Side-chain changes in a minibinder against a Burkholderiales host attachment protein

The target was a host attachment protein from Burkholderiales, or possibly one domain of it.

Target sequence: MEHPMKKTWIVVADEAIARLLEVDDRILKPVEELTDPDAHAKAAEMRHDAHGRRGNSITASAGEAELHQEGQRFAKQVAQRLAQFHQEGRFSSLKVVAAPRFLGYLRQAWSPQVAGIIADELDKDLVKASFDELEKRLLPAHA

Starting binder sequence: PRMTREELMEEAHELYKKGNSSGAWQLIKAALERGERSEEELREALARLPGVSEADKAEFARVISQLAELVREERAAQ

Predicted complex (target, then binder):
């Protein structure tokens, strides 16, 4: 039974960086890297907005809410970019590797089409892992 | 034995309400992919599902159509 070759991609992400990787003959090749420079700027804006308040606990709660919203926004960005690549036919299977909280944000953000081709999920923050480590952890010894 | 179409749609909605939309979509796609449920059967089950808001019904109806189309495209590419 012959069919078109499966084109597998892996996304490795946390709340600041998403690495989009193509699987080619058991080797990971970088395709694109997305970054969110606003994660820290959003937190700083919230501290400036809270400047002058006497109540201490309100500022801390507001800061966490803004970081949560920024993480959701970045996850939507990542999901939209992968939806574009999928529409272009660039992959037909996706493995998702993401820091635990960010994986939750991604699960809310995937288009139905991308969600429907997710083959595997791993709730680990591996954005700083080398390609060698990623290959050992994410690609089976045989395929 | 496989889930009834009502059980499937109830589980998908529960996943969606818990913030796992992709899990809900994967469950629906798997049923369409296996040929165990048609798009029309899932839409009928959705319409009859108690406790689902009109907004959620509209979202699920749209997604069922998109996933049915995806399954057809994947089969045509075989």
């Amino acid at each position: 039974m012959e069919h078109p070759m499966k084109k597998t991609w892996i996304v490795v992400a946390d709340e600041a960086i998403a690495r989009l990787l193509e699987v080619d003959d058991r080797i990971l090749k970088p395709v694109e890297e997305l970054t969110d420079p606003d994660a820290h700027a959003k937190a700083a804006e919230m501290r400036h907005d809270a400047h002058g308040r006497r109540g201490n606990s309100i500022t801390a709660s507001a800061g966490e809410a803004e970081l949560h919203q920024e993480g959701q926004r970045f996850a939507k960005q990542v999901a939209q970019r992968l939806a574009q690549f999928h529409q272009e036919g660039r992959f037909s299977s996706l493995k998702v590797v993401a820091a635990p909280r960010f994986l939750g944000y991604l699960r809310q953000a995937w288009s139905p089409q991308v969600a429907g081709i997710i083959a595997d999920e791993l709730d680990k923050d591996l954005v700083k892992a080398s390609f060698d480590e990623l290959e050992k952890r994410l690609l089976p010894a045989h395929a | 034995p496989r889930m009834t179409r009502e059980e499937l749609m109830e589980e998908a909605h529960e996943l969606y309400k818990k913030g796992n939309s992709s899990g809900a979509w994967q469950l629906i796609k798997a049923a369409l992919e296996r040929g165990e449920r048609s798009e029309e059967e899932l839409r009928e089950a959705l319409a009859r599902l108690p406790g689902v808001s009109e907004a959620d019904k509209a979202e699920f109806a749209r997604v069922i159509s998109q996933l049915a189309e995806l399954v057809r495209e994947e089969r045509a590419a075989q």

All structures and all shifts in binding were predicted computationally, and none was confirmed by measurement.

Step 1 combined G19→A, K29→S and A77→Q in the binder. With these changes, predicted binding came out far weaker than for the parent, meaning the best design so far, here the starting one. In the parent, K29 on helix 2 had rested against target G116 and hydrogen-bonded to its backbone. Loop residue G19 had grazed target G104, R107 and Q108, and A77 on helix 4 had grazed target P4. The variant could not be placed reliably on the target. Serine may have been too short to reach G116, but its effect could not be separated from the others.

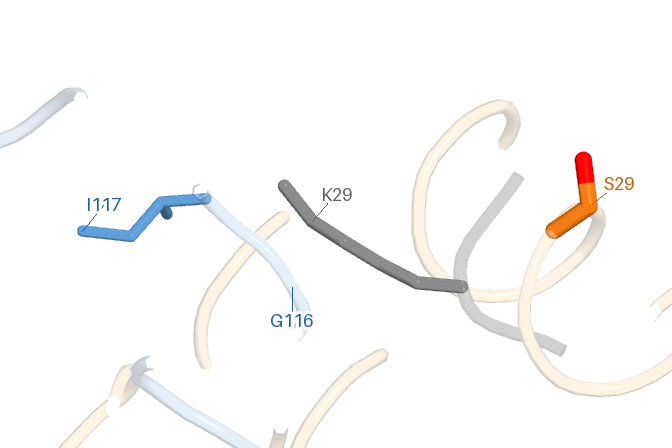
K29→S near target G116 and I117, with the variant overlaid on the parent's pose, the old side chain in gray, the new one in orange and target residues in blue. Each close-up shows one of several predicted models, with close polar atoms joined by dashes; the discussion ignores those that don't recur across predictions.

In step 2, G19→A, L67→E and L70→I were predicted to weaken binding greatly. The two binder leucines, both on helix 4, had lain against target P112 and Q113, respectively, and no dependable pose emerged for the variant. A carboxylate would be a poor partner for the nonpolar ring of P112, which is one possible explanation. The starting design remained the parent.

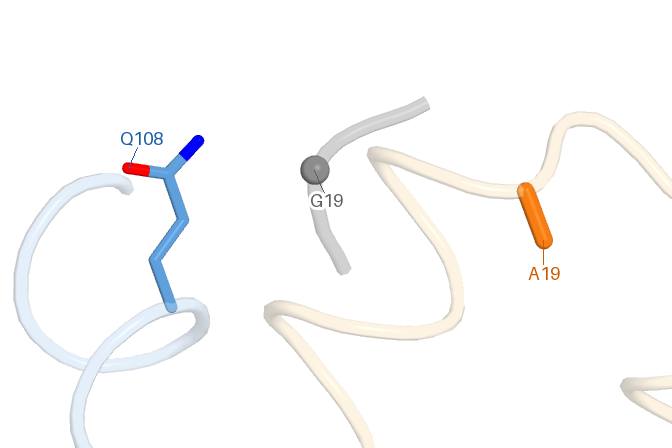
G19→A beside target Q108, with the variant overlaid on the parent's pose.

Step 3 made three changes on helix 2: W25→Y, Q26→K and K29→Y. Predicted binding by this variant surpassed that of the parent. Binder Y25 kept the tryptophan's packing against target P112 and A115 and also reached S111. Binder K26 lost the glutamine's hydrogen bond to the target A115 backbone and only brushed A115, G116 and I118. Binder Y29 gave up the hydrogen bond to target G116 but still lay against it. Glycine leaves its backbone exposed to a flat ring, so better packing may have outweighed the lost bonds, although no single change could be credited. All three were carried forward.

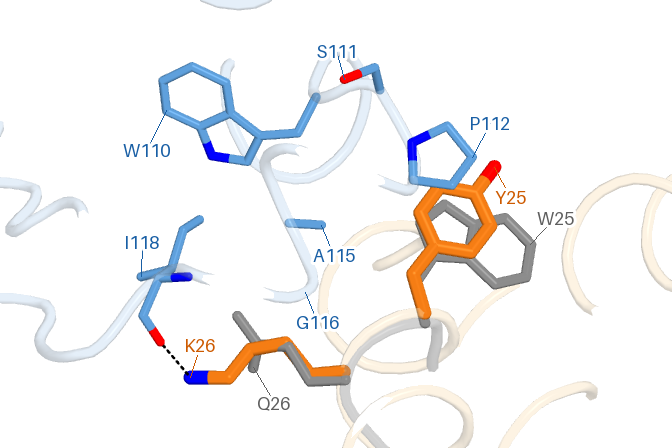
W25→Y and Q26→K with target W110, S111, P112, A115, G116 and I118.

Step 4 set K26→E and L70→V against the new parent, and computed binding was far weaker. The light contact of binder K26 and the packing of L70 on target Q113 gave way to an uncertain placement. Glutamate might have been repelled by backbone carbonyls around target A115 to I118, and valine might have fallen short of Q113.

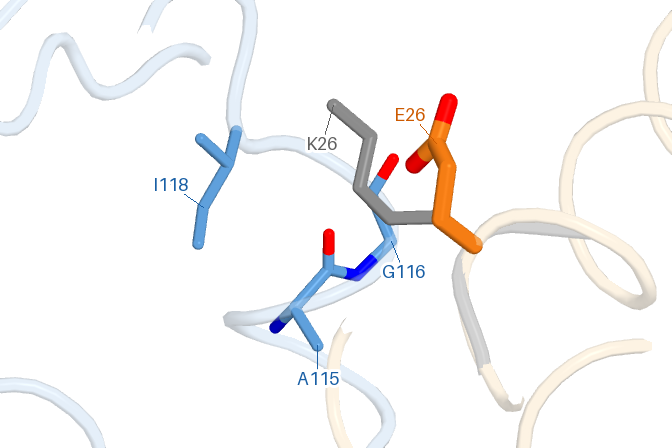
K26→E near target A115, G116 and I118, with the variant superimposed on the parent's pose.

Step 5, G19→N, amounted to a neutral change in predicted binding. The binder's glycine had skimmed target R107 and Q108, whereas asparagine packed against Q108. This loop position could therefore accept a modest polar side chain, but the closer contact brought no evident benefit, and glycine was retained.

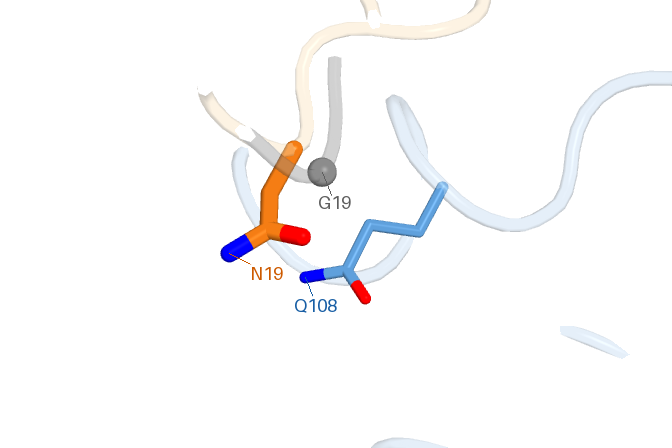
G19→N beside target Q108.

With Y29→Q in step 6, modelled binding came out far weaker than for the parent. The binder's tyrosine had covered target G116, and the glutamine variant had no well-defined position on the target. Because this change was made alone, it showed that position 29 mattered. A flexible polar amide probably could not replace the broad surface of the ring.

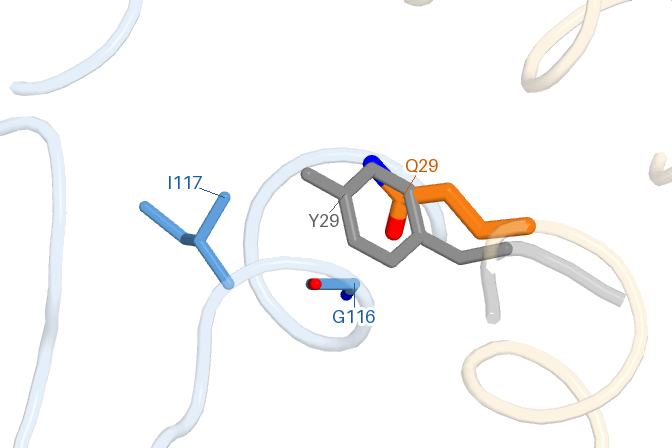
Y29→Q near target G116 and I117.

In step 7, A77→V left predicted binding essentially unchanged. The alanine, near the end of binder helix 4, had made only glancing contact with target H3 and P4, and valine made no persistent contact. The position appeared peripheral, and the change was not kept.

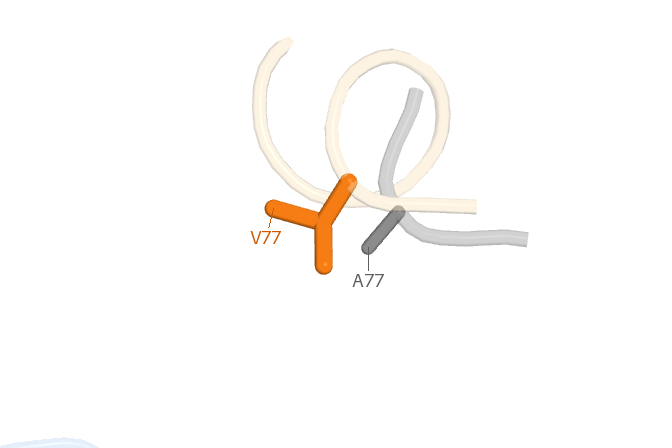
A77→V, with no target residue near enough to be drawn.

Predicted binding by the S22→L variant of step 8 trailed that of the parent by a wide margin. Binder S22, on helix 2, had packed against target R107 and W110 and hydrogen-bonded to the R107 backbone through both its main chain and its hydroxyl. Leucine preserved the main-chain bond and the packing and extended to target A115 and I118, but had no hydroxyl to offer. The lost bond, crowding in a tight space, or both may explain why touching more of the target did not help.

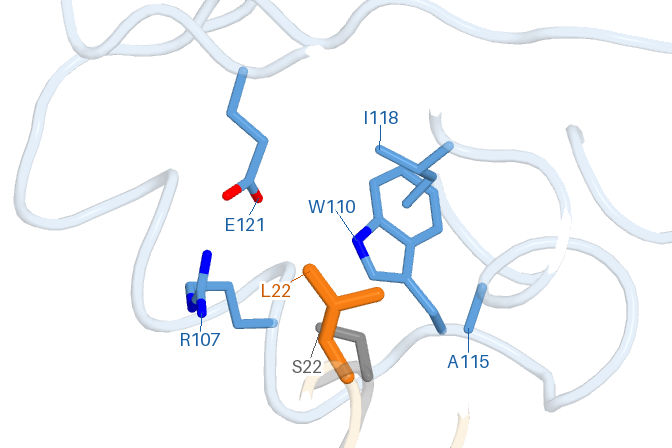
S22→L among target R107, W110, A115, I118 and E121.

Step 9 paired Y25→A with K26→A, and against the parent, expected binding was far weaker. Binder Y25 had packed against target S111, P112 and A115, with K26 in light contact nearby, and the truncated variant gave no credible complex. Removing the ring plausibly left the surface around P112 uncovered, though loss of the lysine may also have contributed.

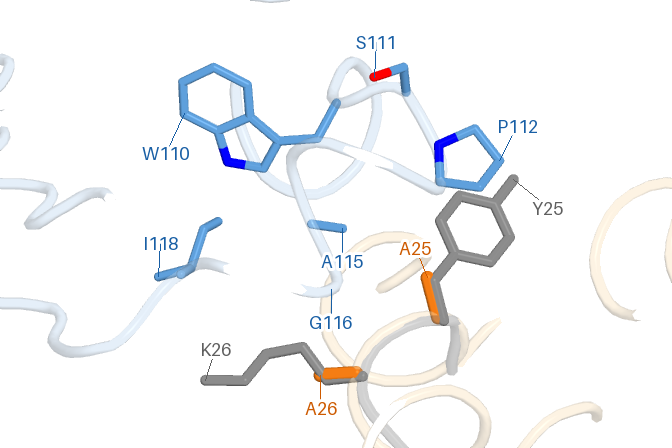
Y25→A and K26→A near target W110, S111, P112, A115, G116 and I118, with the variant overlaid on the parent's pose.

Step 10, comprising S21→D, Y29→F and L67→F, was a large predicted setback. Binder S21 on helix 2 had shared a main-chain hydrogen bond with target R107, while Y29 and L67 had met target G116 and P112. The variant's binding mode was unresolved, so the contacts could not distinguish among the new charge, the missing tyrosine hydroxyl and the added bulk at position 67.

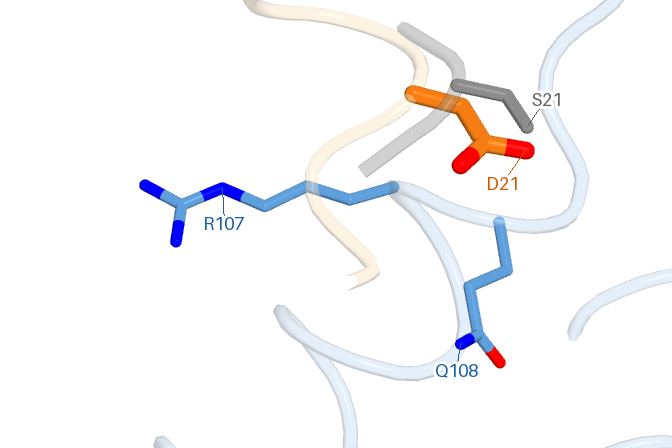
S21→D beside target R107 and Q108.

With S21→D, K26→I and Y29→K in step 11, computed binding came out far weaker than for the parent. Binder D21 kept the main-chain bond to target R107 and added packing on Q108, and I26 lightly touched target A115 and I118. Binder K29 lay against target G116 and regained the hydrogen bond to its backbone. These contacts did not account for the size of the loss.

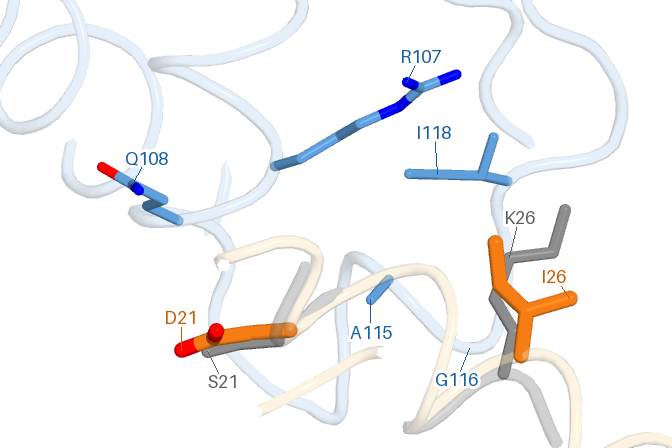
S21→D and K26→I with target R107, Q108, A115, G116 and I118.

In step 12, S21→N, S22→T and Y25→K were predicted to weaken binding sharply. The two binder serines had held the backbone of target R107, and Y25 had covered the patch around target P112. No trustworthy pose was obtained for the variant. Threonine retains a hydroxyl, but its extra methyl group may have crowded position 22, and lysine may have been a poor substitute for a ring on a largely nonpolar patch. Neither was tested alone.

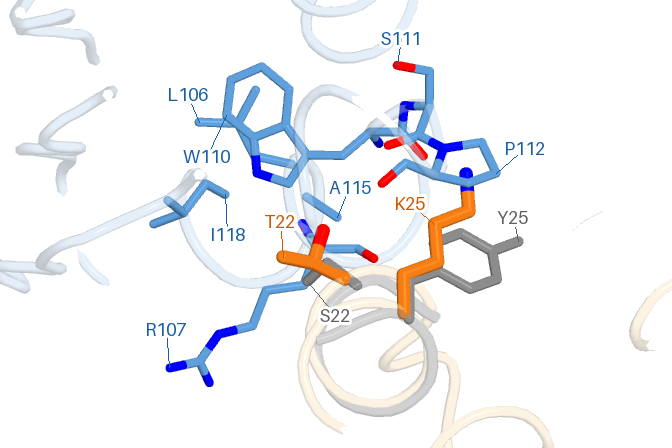
S22→T and Y25→K near target L106, R107, W110, S111, P112, A115 and I118, with the variant superimposed on the parent's pose.

Step 13 combined Y25→W, Y29→V and Q78→R. Modelled binding by this variant fell far behind that of the parent, and its placement was unreliable. The binder's terminal Q78 had only brushed target H3, and tryptophan at position 25 had already packed against target P112 and A115 in the starting design. Suspicion therefore fell mainly on valine, which may have been too small to cover target G116.

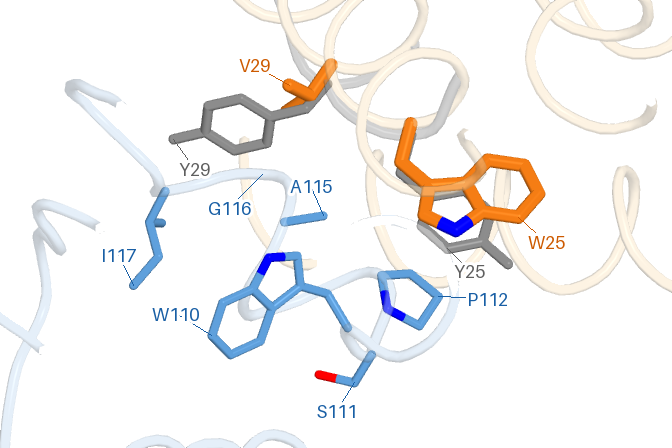
Y25→W and Y29→V with target W110, S111, P112, A115, G116 and I117.

Step 14 set S21→Q and Y25→W against the parent, and predicted binding was stronger. Binder Q21 kept the main-chain bond to target R107, and its longer side chain packed against Q108 and hydrogen-bonded to that residue's backbone. Binder W25 covered target P112 and A115 but lost the contact with S111. The glutamine's reach was a plausible source of the gain, although the two changes were not separated. Both were carried forward.

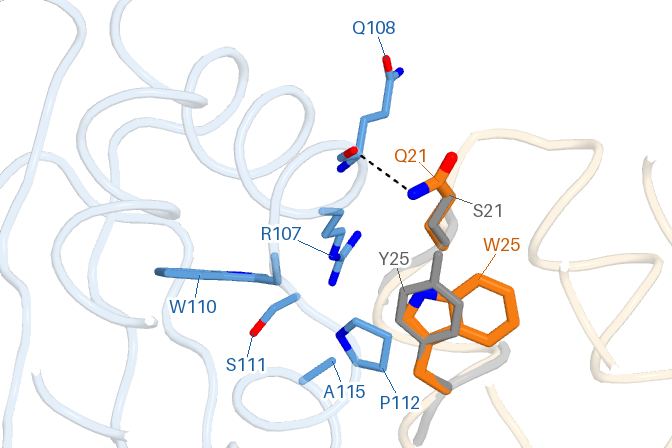
Y25→W and S21→Q with target R107, Q108, W110, S111, P112 and A115.

Step 15, K26→L, was a major setback in computed binding. In the new parent, binder K26 had formed a hydrogen bond to the backbone of target I118. A leucine side chain cannot make that bond, and the variant found no convincing position. This suggested that the site preferred a long hydrogen-bond donor, consistent with the backbone bond made by the original glutamine.

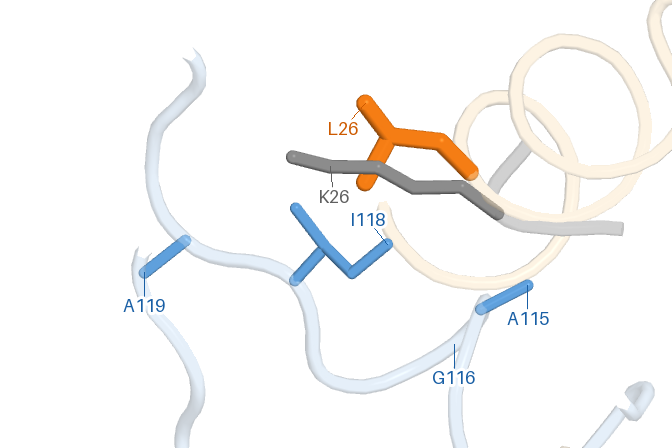
K26→L near target A115, G116, I118 and A119.

With Y29→W and L67→A in step 16, predicted binding came out far weaker than for the parent. Binder Y29 had been lying against target G116 and I117, and L67 against target P112, whereas the variant's contacts could not be assigned reliably. Tryptophan may have been too bulky, or alanine too small to reach the proline.

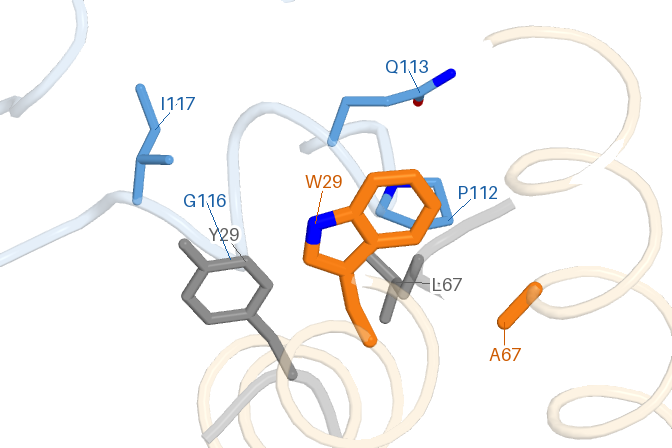
Y29→W and L67→A with target P112, Q113, G116 and I117.

In step 17, G19→M and Q21→M were predicted to weaken binding greatly. Binder G19 had sat at the edge of target R107 and Q108, and Q21 had bonded to the backbones of both. The variant had no secure pose. Methionine resembles glutamine in length but lacks the amide that bonded to Q108, and a long side chain at position 19 might also have disturbed the loop.

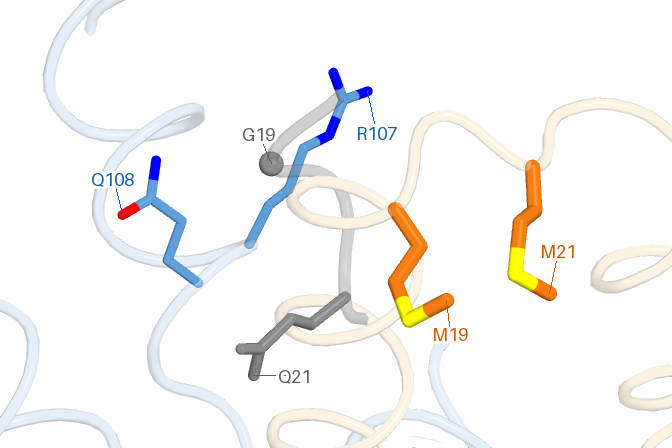
Q21→M and G19→M beside target R107 and Q108, with the variant overlaid on the parent's pose.

Predicted binding by the L70→F variant of step 18 exceeded that of the parent. The binder's leucine had packed only against target Q113, whereas phenylalanine also reached H86 and I117. The gain belonged to this single change, probably because the larger ring filled space between helix 4 and the target. It was kept.

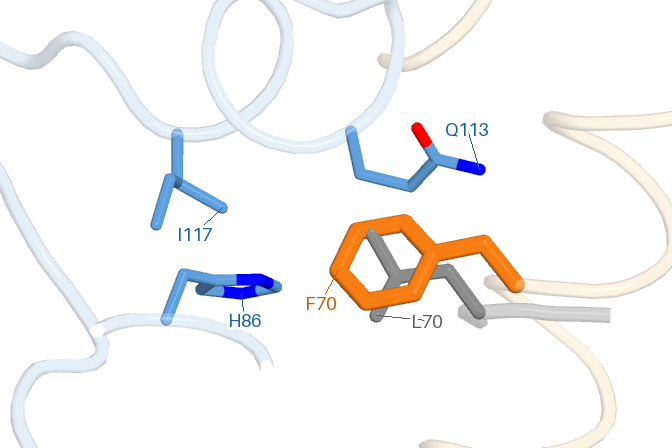
L70→F among target H86, Q113 and I117.

The step 18 variant was the best design overall, with predicted binding far stronger than at the start and a confidently modelled interface. It carried S21→Q, Q26→K, K29→Y and L70→F, position 25 having returned to tryptophan.

Final binder sequence: PRMTREELMEEAHELYKKGNQSGAWKLIYAALERGERSEEELREALARLPGVSEADKAEFARVISQLAEFVREERAAQ

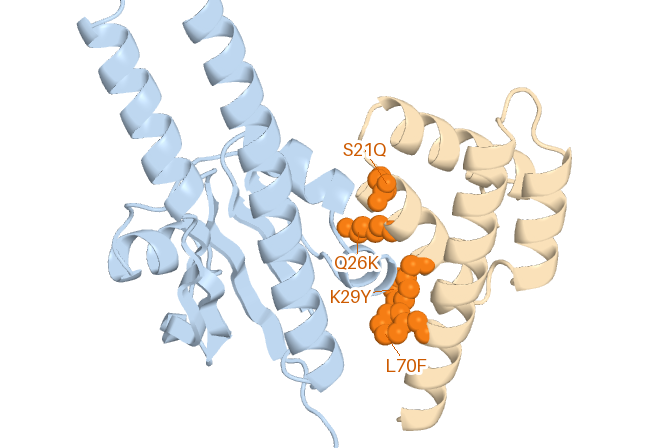
The whole final complex, with the target in pale blue, the binder in pale orange and side chains that differ from the start as orange spheres.

Taken together, the predictions favored a binder that hydrogen-bonded to the target's exposed backbone and covered the helical surface from P112 to I117. On binder helix 2, they favored glutamine at 21 for the backbone of target Q108, a small serine at 22 against target R107 and W110, and lysine at 26 for the backbone of target I118. Packing was best served by tryptophan or tyrosine at 25 over target P112 and A115, and by tyrosine at 29 over target G116. On helix 4, the favored design held nonpolar V63 and L67 against target P112, and phenylalanine at 70 against target H86, Q113 and I117. Binder N20 also packed against target R107, though it and V63 were never varied.

The clearest things to avoid, each predicted to be costly on its own, were leucine at binder position 22 or 26 and glutamine at 29. Acidic residues at 21, 26 or 67, nonaromatic residues at 25, and valine or isoleucine at 70 were disfavored only alongside other changes, so the case against them was less certain. Nothing tried at the peripheral positions 19, 77 and 78 brought a predicted gain.